The binder covers a patch of helices and loops on a protein tyrosine phosphatase from Tetradesmus obliquus, possibly a single domain of the full protein. It is a mostly polar surface, where lysines and arginines lie among acidic side chains. The binder is an antibody Fv with a heavy chain (HC) and a light chain (LC), numbered sequentially along each chain rather than by an antibody scheme. Nothing here is measured in a lab: the structures are predictions, and each outcome is judged from the computed interface.

Target sequence: MTNAALERVDAITVAEAVRADNKEIAVVDVRNSEEFSSGHVKGALNLDSTSFSDNSLIDKLVDQLQSKSQVVVHCAKSLQRGPQSAAALKQRLQELGINKQVLVMDGGFEKFGELYGSDSSVVEGGAAPKLAAAAAAAAAAGVPSEEH

Starting design: VH: EVQLQESGPSLVKPSQTLSLTCSVTGDSVTSDAWSWIRKFPGNKLEYMGYIDPDANTYYHPSLKSRISITRDTSKNQYYLQLNSVTTEDTATYYCASDSLGVWGAGTTVTVSS VL: DIVLTQSPATLSVTPGDSVSLSCRASQSLSGNLHWYQQKSHESPRLLIKYASVRMSGIPSRFSGSGSGTDFTLSINSVETEDFGMYFCQQDRQLPHTFGGGTKLEIK

The predicted pose of the binder on its target:
Amino acid sequence: MTNAALERVDAITVAEAVRADNKEIAVVDVRNSEEFSSGHVKGALNLDSTSFSDNSLIDKLVDQLQSKSQVVVHCAKSLQRGPQSAAALKQRLQELGINKQVLVMDGGFEKFGELYGSDSSVVEGGAAPKLAAAAAAAAAAGVPSEEH
Amino acid sequence: EVQLQESGPSLVKPSQTLSLTCSVTGDSVTSDAWSWIRKFPGNKLEYMGYIDPDANTYYHPSLKSRISITRDTSKNQYYLQLNSVTTEDTATYYCASDSLGVWGAGTTVTVSS
Amino acid sequence: DIVLTQSPATLSVTPGDSVSLSCRASQSLSGNLHWYQQKSHESPRLLIKYASVRMSGIPSRFSGSGSGTDFTLSINSVETEDFGMYFCQQDRQLPHTFGGGTKLEIK
């Protein structure tokens, strides 16, 4: 199956939908729990990409999606884990006879976090992107004589 | 502050295996995608591949039969193995954090008899 | 593979001049274009991410613009420390690719 079977959506469209609290869209973050806890799209569901080989885990995720009509899937860059998980989800939805649009967020959380990481209306669960978080951590340490 | 440092041999004979180590400090090797990039004479850069937080790898198609990227989480290191090298593999090799855009200083490897 | 073409190959300028470096992609990058500086005997330094986002610690004289296939790195009032190589890089798709570079040198 080619990438042409999966539609992509840009970060700005997702950010606008999240900011507006759009009830028709769910975001599924397939990064591992450590990546997720360091910052994620506000309200995103987390299911590690390795879980998408197990239909029972996919079915639990589908239950959490309820009546939402669009599911936006992403990983760090949306180049491997994200598209693979989205394809598995789309296939399982078809097998279950459930009609939801599955989209991949272009650029993943690395792009989303870089563009919107300081905006608490669309990002939660952690600090801004790693570079900004490292700088913030150093500043928060606040040691006047030696910077730490 | 995240820092990366490459180490390994500077001279490798043709047909041998090139093995390099990247030591990561200031971050966990499991918290990012970590890549290898090389710069040929003439300043051409080639993205060789990466290892991600779940230990999935990506390899450039032209290297796929010869390359391996692995890691050791207890040492906070990741590794490049490039088999069956030729003089065309002479380059400066860099390790890098994909998300941070932070690179090591690079290590020059010459493949020569 | 996405080919990135940088121009010009070399810019010879006097400190204080303002310059623009071009990077053109063989297909749309949707803004997934990053700029690096590399001085002699140093590791590459990330200047601009996602076409226009300046990294922390990068002087405000550096700016990036563009989308789609045409991208520009601008340096207002070049300083002596700015001389070196500049590369663009895309991560829109695998394999990630780099431009051939622009050498910024003193006239």
């Amino acid at each position: 199956m080619t990438n042409a079977a999966l539609e992509r959506v840009d970060a700005i469209t997702v950010a606008e939908a999240v900011r507006a609290d759009n009830k028709e869209i769910a975001v599924v973050d397939v990064r591992n729990s450590e990546e997720f806890s360091s910052g994620h799209v506000k309200g995103a569901l987390n299911l590690d990409s390795t879980s998408f080989s197990d239909n029972s885990l996919i079915d639990k995720l589908v239950d959490q999606l309820q009546s939402k009509s669009q599911v936006v899937v992403h990983c760090a860059k949306s180049l491997q884990r994200g598209p693979q998980s989205a394809a598995a989800l789309k296939q399982r939805l078809q097998e279950l006879g459930i009609n939801k649009q599955v989209l991949v967020m272009d650029g993943g959380f690395e792009k989303f976090g870089e563009l919107y990481g300081s905006d608490s209306s669309v990002v939660e669960g952690g600090a801004a992107p790693k570079l900004a978080a490292a700088a913030a951590a150093a500043a928060a340490a606040g040691v006047p004589s030696e910077e730490h | 502050e995240v820092q990366l440092q490459e180490s390994g041999p500077s001279l490798v004979k043709p047909s041998q295996t090139l093995s390099l180590t990247c030591s990561v400090t200031g971050d966990s090797v499991t918290s990012d995608a970590w890549s290898w990039i090389r710069k040929f004479p003439g300043n051409k850069l080639e993205y060789m591949g990466y290892i991600d937080p779940d230990a999935n790898t990506y390899y450039h198609p032209s290297l796929k039969s010869r390359i391996s990227i692995t890691r050791d989480t207890s040492k906070n290191q990741y590794y490049l193995q490039l088999n069956s090298v030729t003089t065309e593999d002479t380059a400066t090799y860099y390790c890098a954090s994909d998300s941070l855009g932070v690179w090591g200083a690079g290590t020059t490897v010459t493949v020569s008899s | 593979d996405i080919v990135l073409t940088q121009s010009p190959a070399t810019l010879s300028v006097t400190p204080g001049d303002s310059v623009s470096l071009s990077c053109r992609a063989s297909q749309s990058l949707s803004g997934n274009l990053h700029w690096y500086q590399q001085k002699s005997h140093e590791s590459p330094r990330l200047l601009i991410k996602y076409a226009s986002v300046r990294m922390s610690g990068i002087p405000s004289r550096f700016s990036g613009s563009g989308s789609g296939t045409d991208f520009t790195l601008s340096i207002n009032s070049v300083e002596t420390e700015d001389f070196g190589m500049y590369f663009c890089q895309q991560d829109r798709q695998l394999p990630h690719t780099f431009g051939g570079g622009t050498k910024l040198e003193i006239k």

At the start, the HC CDR-H2 loop lies against target N32, E35, Q80 and R81, while CDR-H1 reaches target K130. CDR-H3 and CDR-L3 meet at target K77, and CDR-L1 and CDR-L2 face the helical target residues E110, K111 and E114. Each mutant is built on and compared with the reference, the best design so far.

## Mutant 1: LC position 91

The change is D to S at position 91 of the LC, in CDR-L3, and predicted binding is sharply reduced. In the reference, this aspartate forms a salt bridge with target K77. Serine is shorter and uncharged, so it cannot offset the lysine's positive charge. The mutant has no reliable pose from which to read new contacts, but the result suggests that this charge pair helps anchor the starting design.

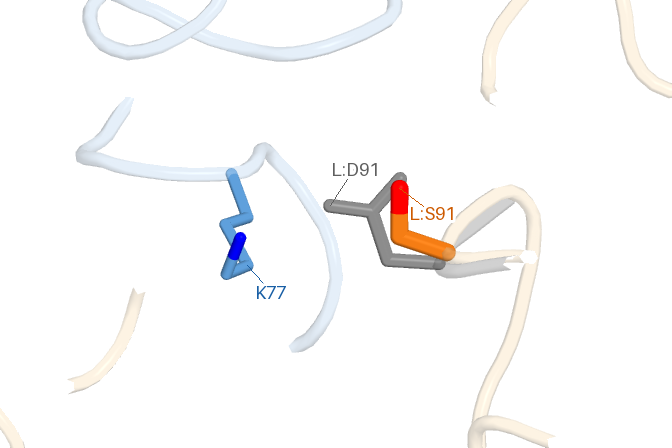
D to S at LC position 91 beside target K77, with the mutant laid onto the reference pose and the old side chain in gray, the new in orange and target residues in blue. These views use one predicted model apiece and draw its polar contacts as dashes; the text counts only contacts that most of the models share.

## Mutant 2: LC position 96

With H to E at position 96 of the LC, also in CDR-L3, the design is a much better predicted binder. The histidine only grazes target K77 and L79, whereas the glutamate forms a salt bridge with K77. HC D98 goes from simply resting against that lysine to making a salt bridge and a backbone hydrogen bond with it, and LC N32 gains a hydrogen bond to target D106.

CDR-H1 gives up the bonds from HC D27 and S31 to target K130. Surrounding K77 with carboxylates appears to be worth more than those links. This mutant becomes the reference.

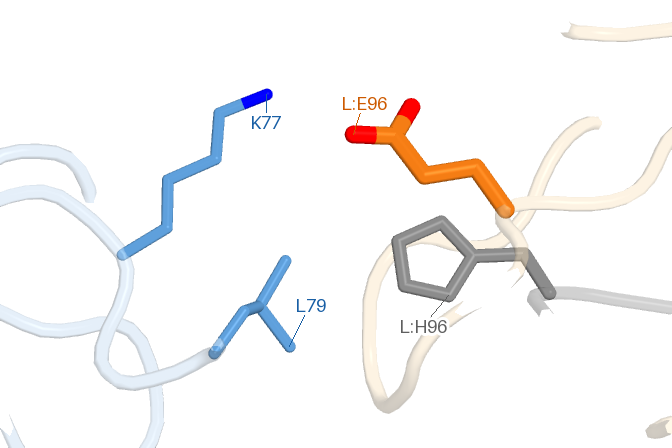
H to E at LC position 96, with target K77 and L79.

## Mutant 3: LC position 32

Changing N to Y at position 32 of the LC, in CDR-L1, greatly reduces predicted binding. The asparagine's compact amide can both donate and accept hydrogen bonds, and it uses them to link target D106 and K111. Tyrosine carries its polar group much farther out, on a rigid ring. No dependable pose emerges, so a poor fit in this polar spot is only an inference.

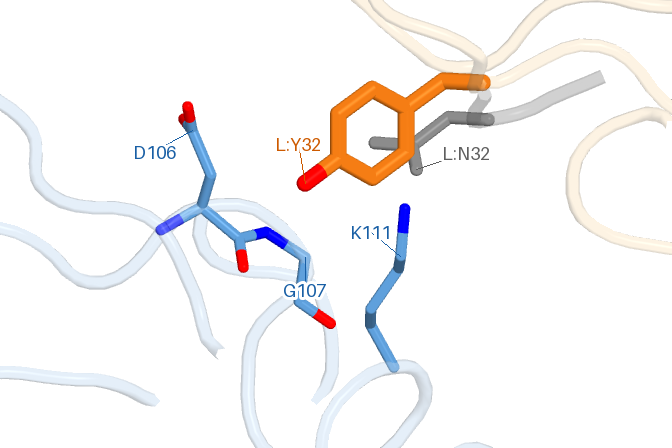
N to Y at LC position 32, with target D106, G107 and K111.

## Mutant 4: LC positions 32 and 54

This mutant combines N to F at position 32 with R to S at position 54, both in the LC, and is a poorer predicted binder. Phenylalanine lies against target D106, G107 and K111 but cannot make the asparagine's hydrogen bonds. LC position 54, in CDR-L2, only brushes a target alanine before and after.

The pose moves. LC K49 gains a salt bridge with target E110, while LC S30 loses its backbone hydrogen bond to target K111 and LC R92 no longer packs against target R8 and D106. The two changes cannot be separated, though the result agrees with mutant 3 in disfavoring a ring at LC position 32.

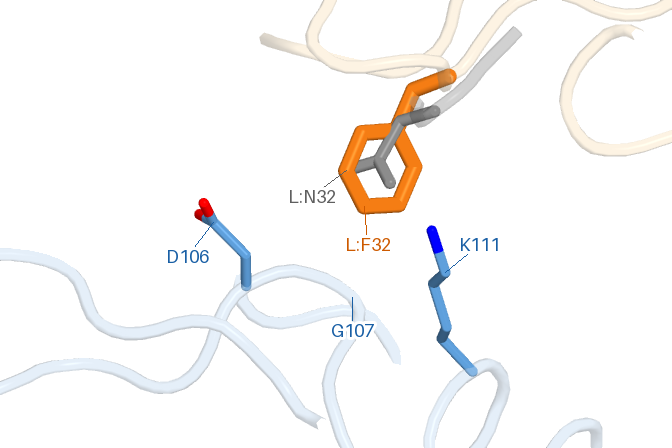
N to F at LC position 32, with target D106, G107 and K111.

## Mutant 5: HC position 54 and LC position 50

Here D to A at position 54 of the HC accompanies Y to F at position 50 of the LC, and predicted binding is reduced. The CDR-H2 aspartate has a salt bridge with target R81 and a hydrogen bond to target N32. Alanine loses both, although it also removes a negative charge from near target E35 and D48. In CDR-L2, phenylalanine keeps the tyrosine's packing on target E110, K111 and E114, but without a hydroxyl it loses the hydrogen bond to the K111 backbone.

The hydrogen bond from HC Y50 to target Q80 also goes. Both changes strip out polar contacts, and either could account for the decline.

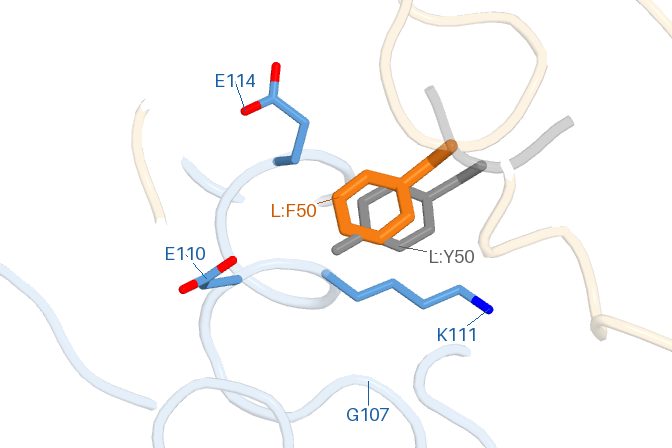
Y to F at LC position 50, with target G107, E110, K111 and E114.

## Mutant 6: HC position 53

The change P to G at position 53 of the HC gives a poorer predicted binder. Proline rests against target E35, while glycine makes only a glancing contact with target N32. The binder shifts, picking up packing on target K130 and L131 and losing it on R8. Proline restricts the backbone and glycine frees it, so the change may also loosen the loop that presents HC D52 and D54 to target R81.

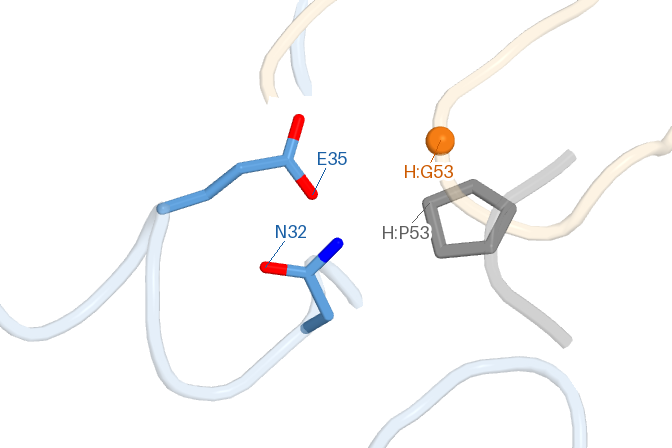
P to G at HC position 53, with target N32 and E35.

## Mutant 7: LC position 53

With V to F at position 53 of the LC, in CDR-L2, predicted binding is greatly reduced. The valine sits against target E114, whose side-chain carbons offer a small nonpolar surface. The mutant cannot be placed on the target with confidence, so its contacts offer no explanation. Plausibly the ring is too large for the space beside the helix.

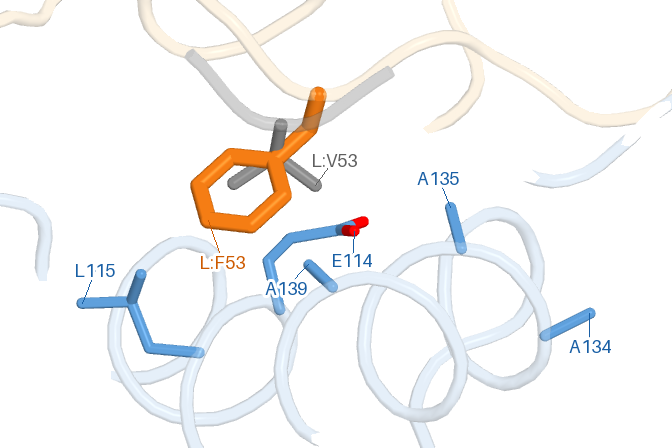
V to F at LC position 53, with target E114, L115, A134, A135 and A139.

## Mutant 8: HC position 98

Changing D to E at position 98 of the HC, in CDR-H3, leaves predicted binding essentially unchanged. Glutamate keeps both the salt bridge and the backbone hydrogen bond with target K77. LC E96, however, loses its salt bridge to that lysine, perhaps because the longer side chain rearranges the acids competing for it. Either acid seems acceptable here, and the reference keeps aspartate.

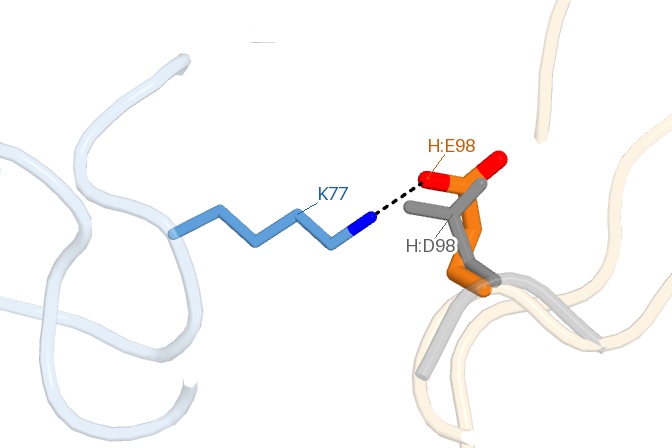
D to E at HC position 98 beside target K77, with the reference binder laid onto the mutant's pose.

## Mutant 9: LC position 50

The change Y to W at position 50 of the LC makes a much poorer predicted binder. Tryptophan still covers target E110, K111 and E114 and extends to L131, but the hydrogen bond to the K111 backbone is gone. HC D98 also loses its backbone hydrogen bond to target K77, while HC S31 and L100 pick up contacts with target K130.

The added contact area does not compensate. Both replacements tried at this position lose the same bond to K111, which suggests that the tyrosine hydroxyl matters, and the bulk of tryptophan may add to the cost.

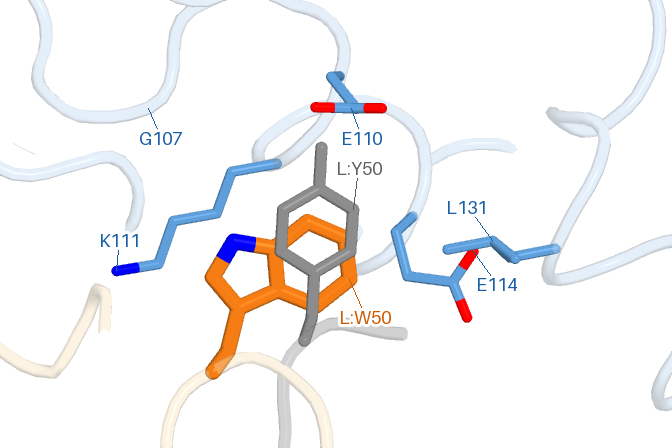
Y to W at LC position 50, with target G107, E110, K111, E114 and L131.

## Mutant 10: HC position 54 and LC position 96

Pairing D to L at position 54 of the HC with E to L at position 96 of the LC sharply reduces predicted binding. The HC leucine loses the aspartate's bonds to target R81 and N32 and only skims the surface. The LC leucine loses the salt bridge with target K77 and makes little contact with the neighboring L79.

The pose shifts and HC D98 loses its own salt bridge with K77, although LC K49 and Y50 form new bonds to target E110. The blame cannot be divided, but both changes put a hydrocarbon where a positive charge had an acidic partner.

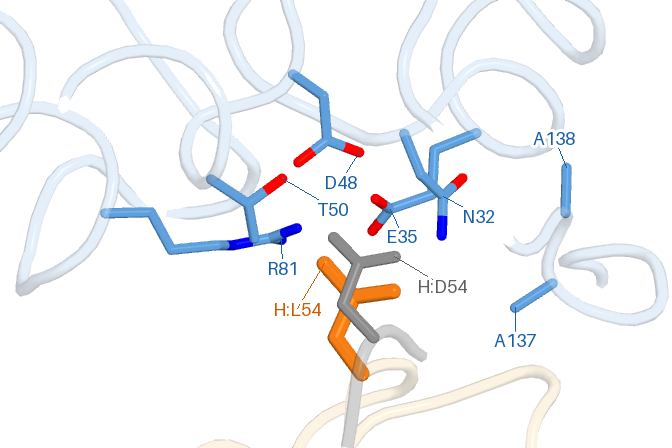
D to L at HC position 54, with target N32, E35, D48, T50, R81, A137 and A138.

## Mutant 11: HC position 57 and LC position 55

This mutant carries T to L at position 57 of the HC and M to R at position 55 of the LC, and predicted binding is improved. In CDR-H2, the threonine is only just in contact with target Q80. With leucine there, a backbone hydrogen bond to Q80 forms, while the one from HC Y50 is lost. A backbone bond does not show a need for leucine itself.

In CDR-L2, methionine's packing on target A132 gives way to an arginine salt bridge with target E114. That charge pair is an appealing explanation, but neither change is tested alone. Both are carried forward in the new reference.

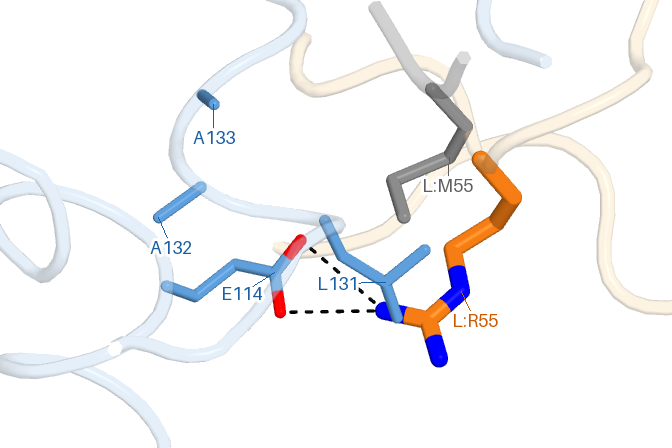
M to R at LC position 55, with target E114, L131, A132 and A133.

## Mutant 12: HC position 55 and LC position 91

With A to E at position 55 of the HC and D to S at position 91 of the LC, the design is a poorer predicted binder. The HC position has no stable contact with the target as either residue. The LC serine loses the aspartate's packing and salt bridge with target K77 and merely brushes L79. The binder moves, and hydrogen bonds appear from HC Y50 to target Q80 and from LC Y50 to target E110.

Mutant 1 makes the serine the likelier cause. The decline is milder this time, possibly because LC E96 now supplies another acid near K77.

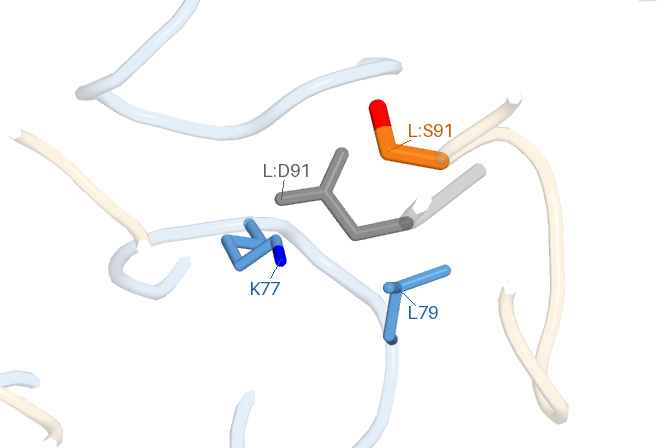
D to S at LC position 91, with target K77 and L79.

## Mutant 13: HC position 56

Predicted binding is reduced by N to Y at position 56 of the HC, in CDR-H2. The asparagine lightly touches target S49, Q80 and R81, whereas tyrosine packs against target T50 and R81. Elsewhere, HC D98 ends up near the like-charged target E110. That repulsion may contribute, but the contacts do not clearly explain the result.

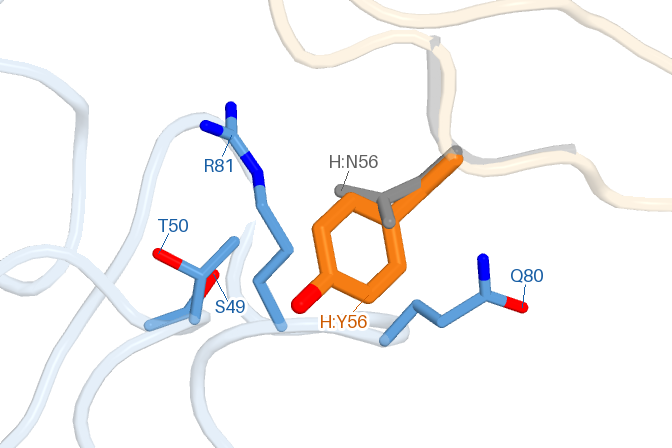
N to Y at HC position 56, with target S49, T50, Q80 and R81.

## Mutant 14: LC position 53

After V to I at position 53 of the LC, predicted binding is about the same. Isoleucine rests against target E114 just as valine does. Read alongside mutant 7, this suggests that the site has room for an extra carbon on a branched side chain but not for a ring. The reference keeps valine.

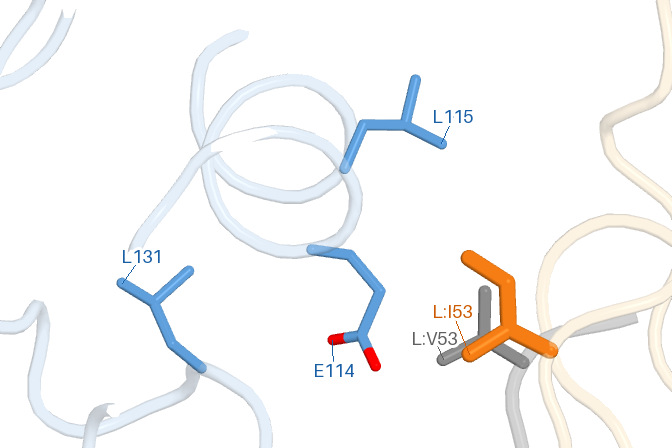
V to I at LC position 53, with target E114, L115 and L131.

## The final design

The best design is mutant 11, which carries H to E at LC position 96, M to R at LC position 55 and T to L at HC position 57. It is a much better predicted binder than the starting design, although confidence in its modelled interface is only moderate.

Final design: VH: EVQLQESGPSLVKPSQTLSLTCSVTGDSVTSDAWSWIRKFPGNKLEYMGYIDPDANLYYHPSLKSRISITRDTSKNQYYLQLNSVTTEDTATYYCASDSLGVWGAGTTVTVSS VL: DIVLTQSPATLSVTPGDSVSLSCRASQSLSGNLHWYQQKSHESPRLLIKYASVRRSGIPSRFSGSGSGTDFTLSINSVETEDFGMYFCQQDRQLPETFGGGTKLEIK

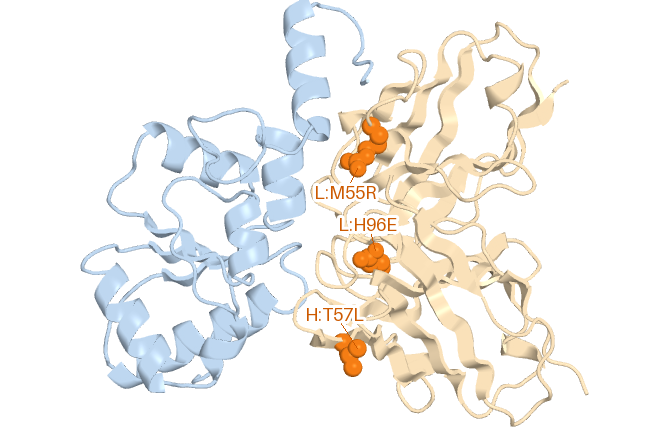
The whole final complex, with the target in pale blue, the binder in pale orange and the side chains that differ from the start as orange spheres.

## What this target wants

The predictions most clearly favor acids around target K77: aspartate at LC 91, glutamate at LC 96, and either acid at HC 98. At target R81, the favored arrangement is HC D52 and D54 with proline between them, although D54 is only ever changed alongside another residue.

Across target D106 and the helix bearing K111 and E114, the predictions favor well-placed polar groups. LC N32 links D106 and K111, LC Y50 bonds to the K111 backbone, and LC R92 pairs with D106, though that arginine is never varied. Valine or isoleucine suits LC 53. Arginine at LC 55, facing target E114, and leucine at HC 57, beside target Q80, are supported only as a pair.

The changes to avoid, by these predictions, are neutral replacements for the acids facing target K77 and R81, glycine at HC 53, tryptophan at LC 50, and aromatic rings at LC 32, LC 53 or HC 56. On this surface, matched charges and preserved hydrogen bonds fare better than added bulk.